Biochemist: The target is polyribonucleotide nucleotidyltransferase from an Erysipelotrichia bacterium, possibly just one domain: MIMDIVREAKVGEDFEGEVVRVEDYGAFVRLFGEVDGLCHVSRLGWDYINKASDVVKVGDKLKVRVIEIDDHGKVKVSHREFEEKPADYVERPAKVEHTDRPDNFHKGPRKFHK

The starting minibinder is: NKKKKLARKIRQIILEMGERSKAEEAERKLKERGIDVRIIEDRFGDYFVEIRIPADATLEELISILEAVLEVLREFDEEENIEFVEDLLARLRD

Here is the predicted structure of the unmutated complex.
Amino acid sequence: MIMDIVREAKVGEDFEGEVVRVEDYGAFVRLFGEVDGLCHVSRLGWDYINKASDVVKVGDKLKVRVIEIDDHGKVKVSHREFEEKPADYVERPAKVEHTDRPDNFHKGPRKFHK
Amino acid sequence: NKKKKLARKIRQIILEMGERSKAEEAERKLKERGIDVRIIEDRFGDYFVEIRIPADATLEELISILEAVLEVLREFDEEENIEFVEDLLARLRD
Repeated sequence: MIMDIVREAKVGEDFEGEVVRVEDYGAFVRLFGEVDGLCHVSRLGWDYINKASDVVKVGDKLKVRVIEIDDHGKVKVSHREFEEKPADYVERPAKVEHTDRPDNFHKGPRKFHK
Repeated sequence: NKKKKLARKIRQIILEMGERSKAEEAERKLKERGIDVRIIEDRFGDYFVEIRIPADATLEELISILEAVLEVLREFDEEENIEFVEDLLARLRD
């Protein structure tokens, strides 16, 4: 199969990766082969976290979702989607400066079809 | 209450800036506003700013710091960082 030469991550893809490096700003998670994704500290949980080392260690296994791949192929991932969101979390985009009502359509993250 | 508990947890805010020149400009503007900030460089060539919150900051002082951070971030069109800070502000004002 000539189609299997190079594997690339895709936005929306889920992995159970291994934490290979921990910094104050985030954790690098091995996705496959030698491809790592950065999980920023704000993406390690829904509650506030000061430093990634407060919640993860090198060697930990962590479920992550690819949320962005930049022009240089650097992969950003998020873990918090696999944890329960706090009841007091604001779900509305901040770009809309007024929110009269929550919404009029079902805008679920899982309601896409091809 | 919940916002005082959250405010006591917040000791630093670390924001991804990407390029060095952007991080340096953000640092300069934040320092001009009296905000304790430093640049962190990772080994992959990405740059972050670390904003330190005084241990004795009141809720109002924390909100004021975050509002100033937000004003600076808007000059850079840093949408993800803006959303993160706006979410924190919403929770602190709730």

Every structure and outcome here is computed, and none is measured.

Suppose we introduce F48H in the binder's third strand. What happens to binding?

Structural biologist: The starting design has no reliable pose, so Phe48 has no contacts to describe. Predicted binding increases greatly, and this becomes the parent. His48 rests against the target's Tyr25. A smaller, more polar ring may suit that spot, though one contact hardly explains so large a change.

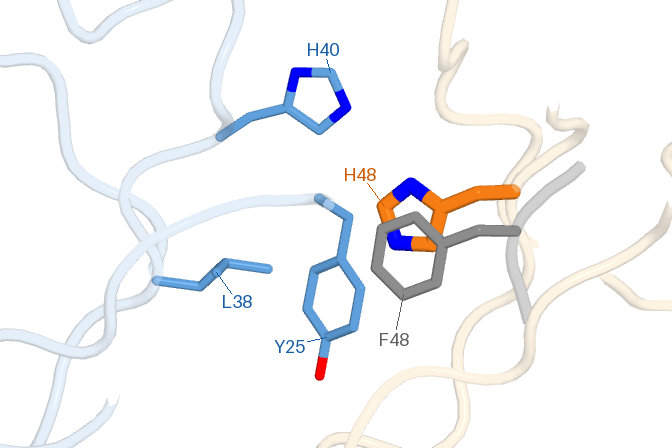
F48H near target Tyr25, Leu38 and His40, with the old side chain gray, the new one orange and target residues blue. In every panel, a dashed line is a polar contact in that particular model; a bond that most other predictions lack is treated as absent in the text.

Biochemist: Is E16A+F84Y beneficial, detrimental or neutral?

Structural biologist: Glu16, in the first strand, touches target His40 and forms a salt bridge with Lys76. Phe84, in the fourth helix, meets target Ser42. The pair is predicted to be beneficial and carries forward. Ala16 only grazes His40, Tyr84 still meets Ser42, and two backbone hydrogen bonds to target Asn50 disappear. These contacts don't explain the gain, and neither swap can claim it alone.

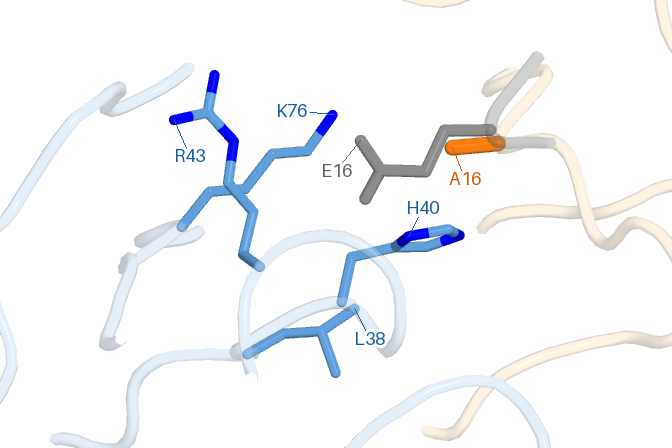
E16A near target His40 and Lys76.

Biochemist: Does F44H+Y84F push affinity up or down?

Structural biologist: Phe44, in a loop, lies against target Phe28, Leu38 and Lys74, with a backbone hydrogen bond to Lys74. Tyr84 meets target Ser42. Predicted affinity goes sharply down, so the parent stays. Phe84 keeps its contact, but His44 loses Leu38. That patch probably prefers a more hydrophobic ring, although the missing hydroxyl at 84 could also matter.

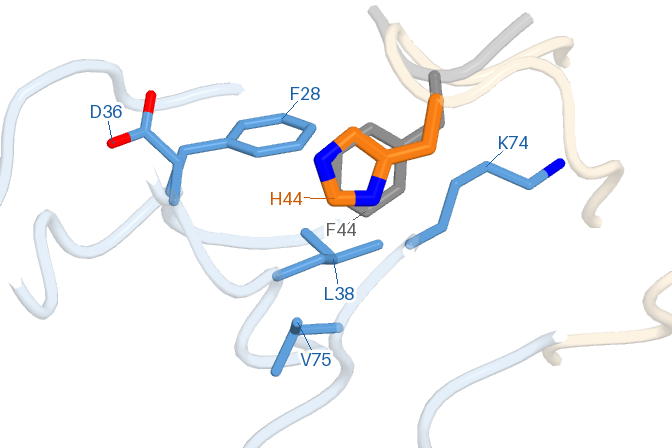
F44H near target Phe28, Leu38 and Lys74.

Biochemist: Does E79H retain less affinity than the parent?

Structural biologist: Glu79, in the fourth helix, has no stable target partner. Modelled affinity is about the same, and the swap isn't kept. His79 reaches target Arg110, while binder Glu80 loses its salt bridge to target Arg43. Those changes may cancel, or both may matter little.

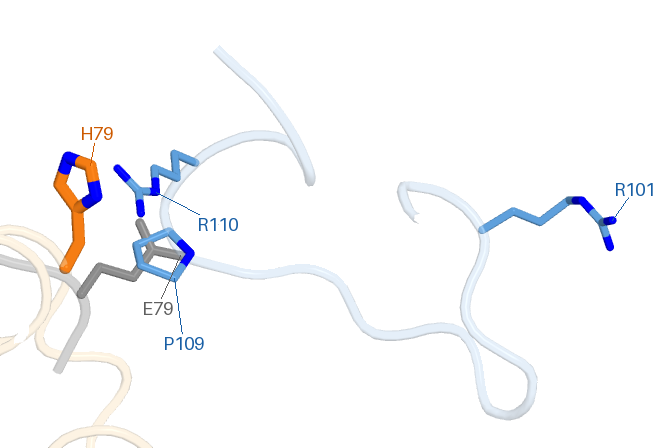
E79H near target Pro109 and Arg110.

Biochemist: What happens to binding with Q12M+D42P?

Structural biologist: Gln12, in the first strand, hydrogen-bonds to target Tyr48 and Asn50. Asp42, in the second, leans on target Tyr25. Predicted binding falls steeply, and the pair is discarded. The pose shifts: Met12 holds both partners and its neighbors gain contacts, but Pro42 leaves Tyr25, and the binder's next two residues lose their backbone bonds to target Tyr25 and Lys74. Proline may distort that strand and loop, but its effect isn't isolated.

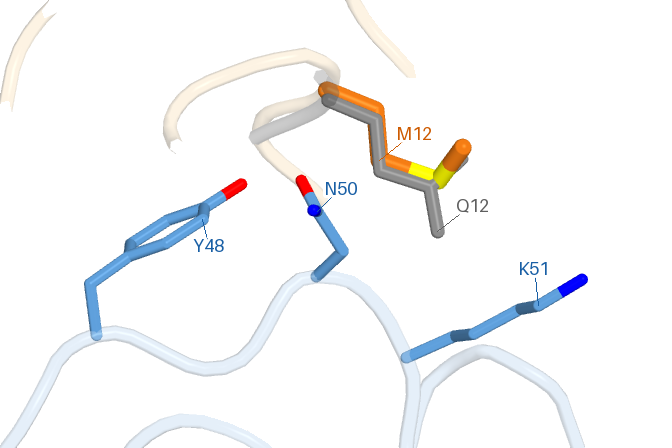
Q12M near target Tyr48 and Asn50.

Biochemist: Which label fits K2H+I14K: beneficial, detrimental or neutral?

Structural biologist: Lys2, in the first helix, pairs with target Asp88. Ile14, in the first strand, sits against target Asp24 and Tyr25 and bonds to His40 through its backbone. The prediction is detrimental, so the parent stands. His2 loses the salt bridge, while Lys14 keeps the old contacts and adds target Val41 and Asn50. The cost could come from the lost ion pair or from partly burying a charge.

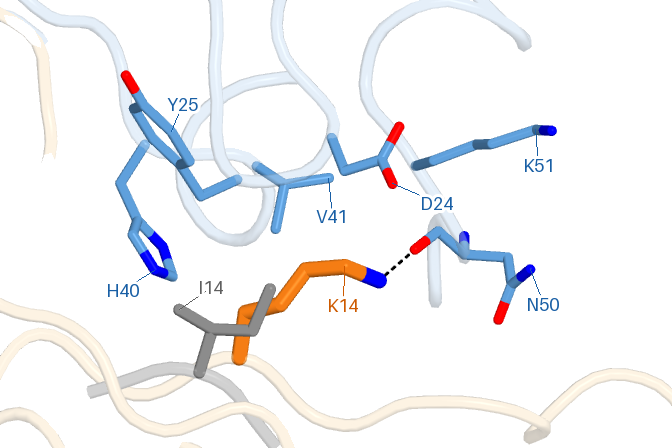
I14K near target Asp24, Tyr25, His40, Val41 and Asn50.

Biochemist: In your opinion, does R43E+R91K move affinity up or down?

Structural biologist: The binder's loop residue Arg43 touches target Phe28 and the like-charged Arg21, with a backbone bond to Tyr25. Arg91, in the fourth helix, bonds to target Trp46's backbone and pairs with Asp47. Neither direction, the prediction suggests, and neither swap is kept. Glu43 forms a salt bridge with Arg21 but approaches target Glu23, and Lys91 loses Asp47. Gains and losses plausibly balance.

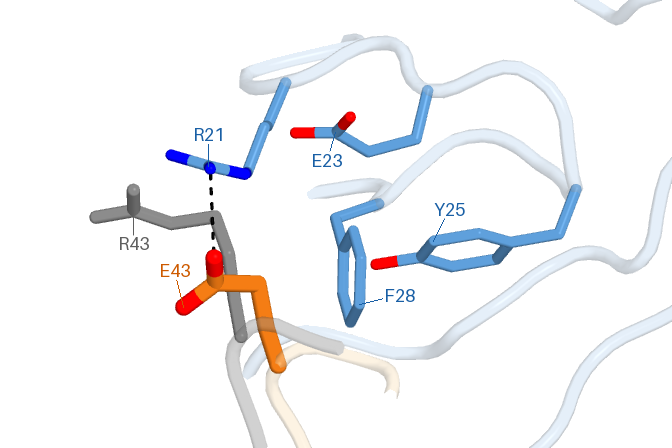
R43E near target Arg21, Glu23, Tyr25 and Phe28.

Biochemist: Does F44E+E79Q hold less affinity than the parent?

Structural biologist: Phe44 covers target Phe28, Leu38 and Lys74, while Glu79 has no steady partner. Yes, predicted affinity is far lower, and we keep the parent. Glu44 pairs with target Arg21 but stops packing against Leu38 and Lys74, and the binder loses some contacts with Tyr25. Gln79 stays unengaged. Since position 79 already tolerates histidine, the likelier cause is replacing a hydrophobic ring with a charge.

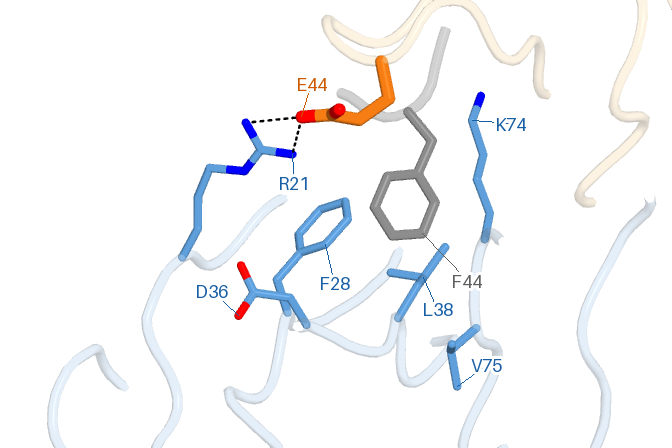
F44E near target Arg21, Phe28, Leu38 and Lys74.

Biochemist: Suppose we introduce D87N+D94N. How does binding respond?

Structural biologist: Asp87, in the fourth helix, touches target Tyr89, and the terminal Asp94 brushes Val90. Predicted binding increases, making this the parent. Asn87 contacts both Tyr89 and Val90 and hydrogen-bonds to Val90's backbone, while Asn94 has no lasting contact. An amide can donate a hydrogen bond where a carboxylate cannot, and shedding negative charge near target Asp88 may help. The swaps aren't tested separately.

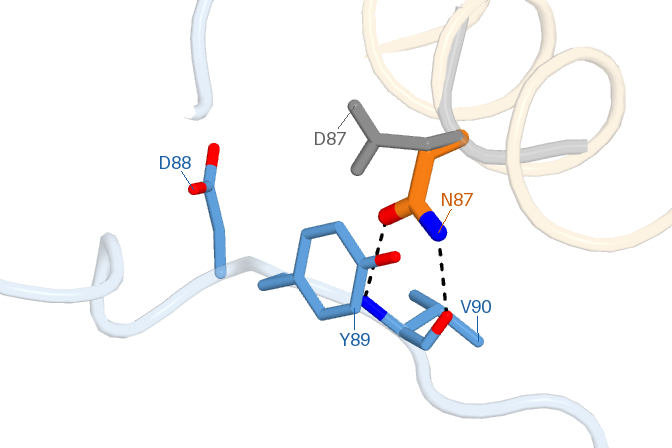
D87N near target Asp88, Tyr89 and Val90, with the old binder laid onto the new pose.

Biochemist: Choose a label for R11K: beneficial, detrimental or neutral.

Structural biologist: Arg11, in a loop, makes a backbone hydrogen bond to target Tyr48. The swap is predicted to be neutral and isn't adopted. Lys11 keeps that bond and also touches target Asn50. Preserving both the backbone contact and the charge probably leaves little changed.

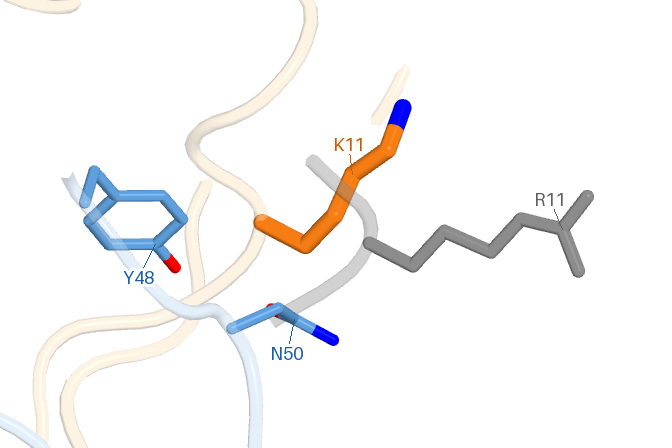
R11K near target Tyr48 and Asn50.

Biochemist: Does R43P+A90R send affinity up or down?

Structural biologist: Binder Arg43 contacts target Arg21, Phe28 and Tyr25, and Ala90, in the fourth helix, skims target Val90. Predicted affinity moves neither way, so the parent remains. Pro43 keeps the packing, losing both the Tyr25 backbone bond and the like-charge pairing. Arg90 leans on Val90, and binder Glu83 gains polar contacts. Position 43 looks tolerant, though compensation is possible.

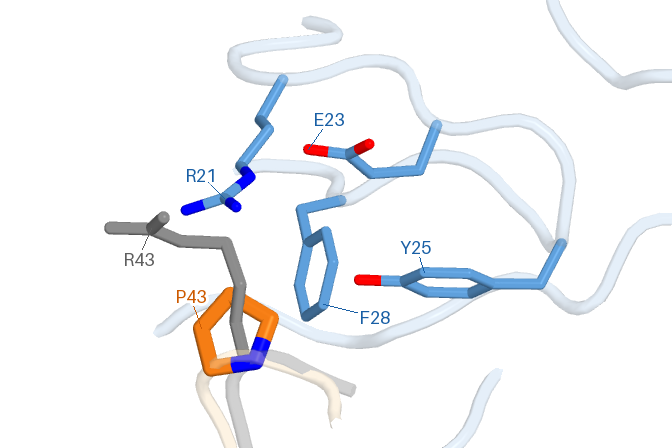
R43P near target Arg21, Tyr25 and Phe28.

Biochemist: Does N87T+A90R retain less affinity?

Structural biologist: Asn87 engages target Tyr89 and Val90, which Ala90 hardly reaches. No, expected affinity is about equal, and the pair is set aside. Thr87 holds only Tyr89, while Arg90 takes up contact with Val90. Either arginine compensates, or the asparagine's hydrogen bond matters less than being uncharged.

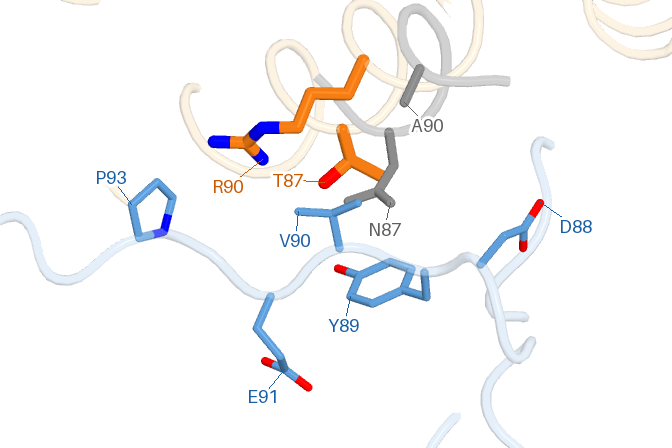
N87T+A90R near target Tyr89 and Val90.

Biochemist: What does E80D do to binding?

Structural biologist: Glu80, in the fourth helix, forms a salt bridge with target Arg43. Predicted binding stays put, as does the parent. Asp80 makes the same bridge, so the shorter reach seems sufficient.

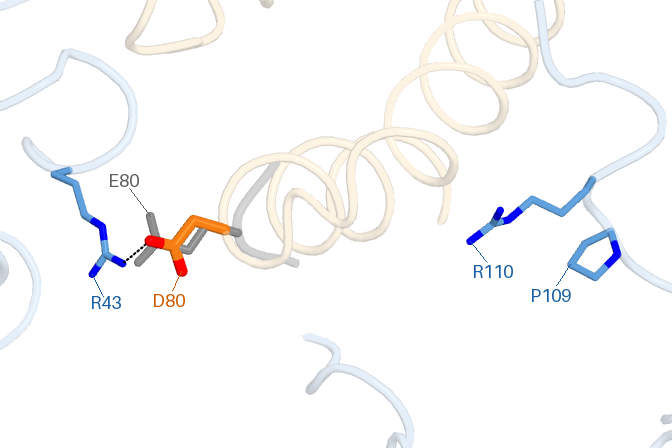
E80D near target Arg43.

Biochemist: Would you call I10M beneficial, detrimental or neutral?

Structural biologist: Ile10, in a loop, rests on target Tyr48. It is neutral in the prediction, and we keep isoleucine. Met10 covers the same ring, presumably offering comparable hydrophobic surface. Two hydrogen bonds appear elsewhere without evident benefit.

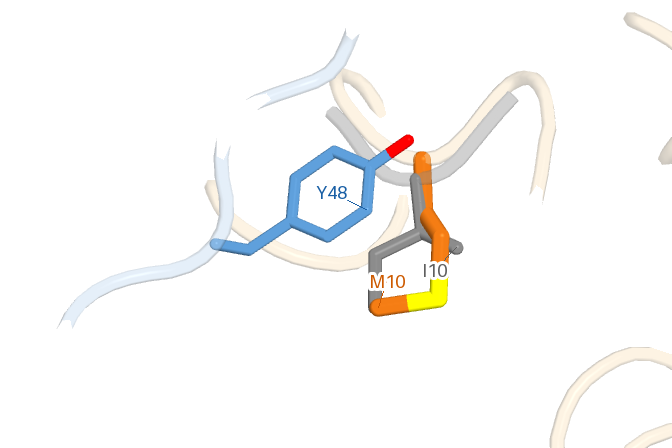
I10M beside target Tyr48.

Biochemist: Is affinity pushed up or down by E78D?

Structural biologist: Glu78 sits in a loop with no persistent target contact. Modelled affinity goes neither way, leaving the parent in place. Asp78 is equally unengaged, which probably explains the indifference.

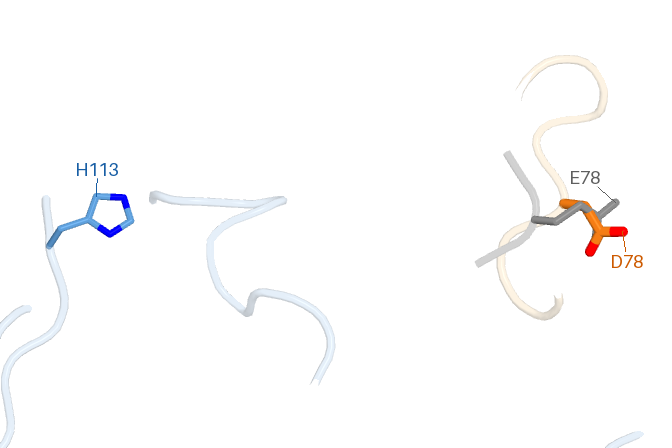
E78D near target His113.

Biochemist: Does R43L+H48W keep less affinity than the parent?

Structural biologist: Binder Arg43 meets target Arg21, Phe28 and Tyr25, and His48 also rests on Tyr25. Yes, far less is predicted, and the pair is dropped. Leu43 preserves the packing and backbone bond, while Trp48 spreads onto target Leu38 and His40. Because position 43 accepts quite different residues in other pairs, I suspect tryptophan is too bulky, though it isn't tested alone.

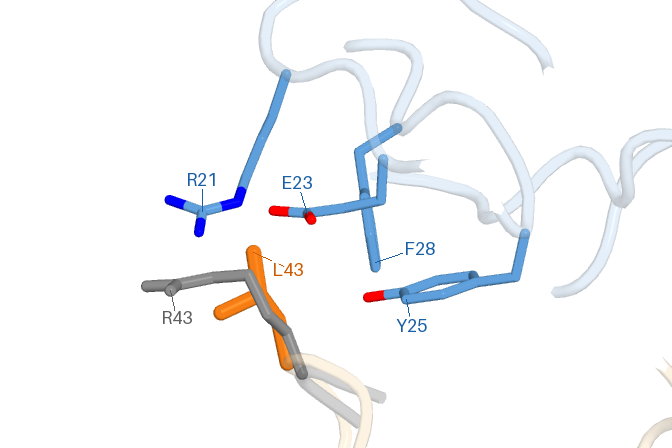
R43L near target Arg21, Tyr25 and Phe28.

Biochemist: If we introduce A7Y, what happens to binding?

Structural biologist: Ala7, in the first helix, has no regular contact with the target. Predicted binding holds level, and the swap isn't kept. Tyr7 finds no partner either, apparently lying too far away to contribute.

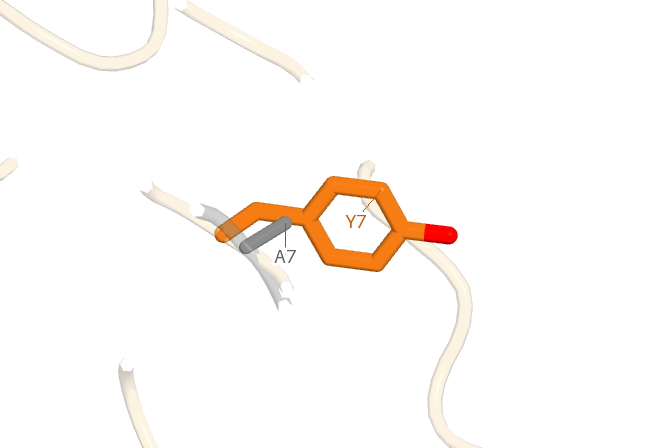
A7Y, with no target residue close enough to draw.

Biochemist: Which label suits I10W+E80W: beneficial, detrimental or neutral?

Structural biologist: Ile10 touches target Tyr48, and Glu80 pairs with target Arg43. The computed effect is neutral, so the parent stays. Trp10 still meets Tyr48, while Trp80 trades the salt bridge for packing against target Ser42 and Arg43. Both sites seem to have room for bulk without clearly rewarding it.

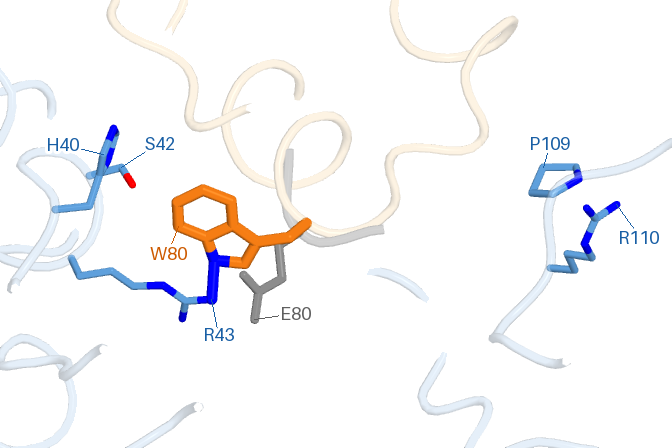
E80W near target Ser42 and Arg43.

Biochemist: Which design is best overall?

Structural biologist: The one carrying E16A+F48H+F84Y+D87N+D94N, which has a confident modelled interface and far better predicted binding than the start. Its sequence is: NKKKKLARKIRQIILAMGERSKAEEAERKLKERGIDVRIIEDRFGDYHVEIRIPADATLEELISILEAVLEVLREFDEEENIEYVENLLARLRN

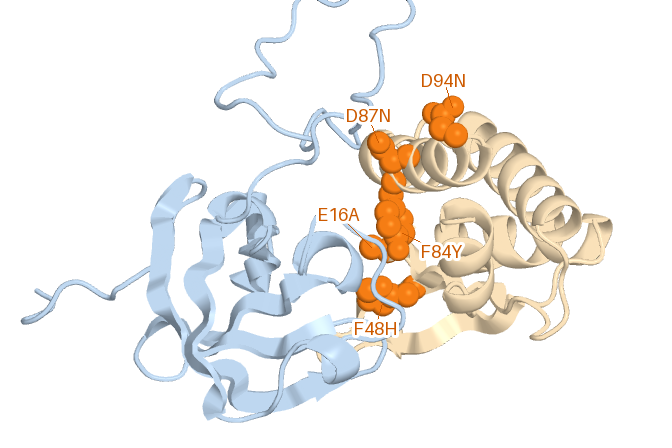
The final complex, with the target pale blue, the binder pale orange and side chains that differ from the start as orange spheres.

Biochemist: So what does this target want from a binder?

Structural biologist: The predictions favor histidine at binder position 48, against target Tyr25, and a hydrophobic ring at 44, over target Phe28, Leu38 and Lys74. Ile14, Ile40 and Asp42 also surround Tyr25, while binder residues 11, 12 and 14 supply backbone hydrogen bonds. Position 10 accepts varied hydrophobic side chains against target Tyr48.

In the fourth helix, they favor Tyr84 beside target Ser42, introduced with Ala16, and an uncharged polar residue at 87 beside target Tyr89, introduced with Asn94. Binder positions 7, 11, 43 and 78 to 80 appear tolerant of the swaps tried.

They argue against histidine or glutamate at 44, tryptophan at 48, proline at 42 and lysine at 14, although each is seen only alongside another swap. Extra contacts or a new salt bridge don't reliably improve predicted binding, so preserving the fit around target Tyr25, Phe28 and Leu38 looks like the priority.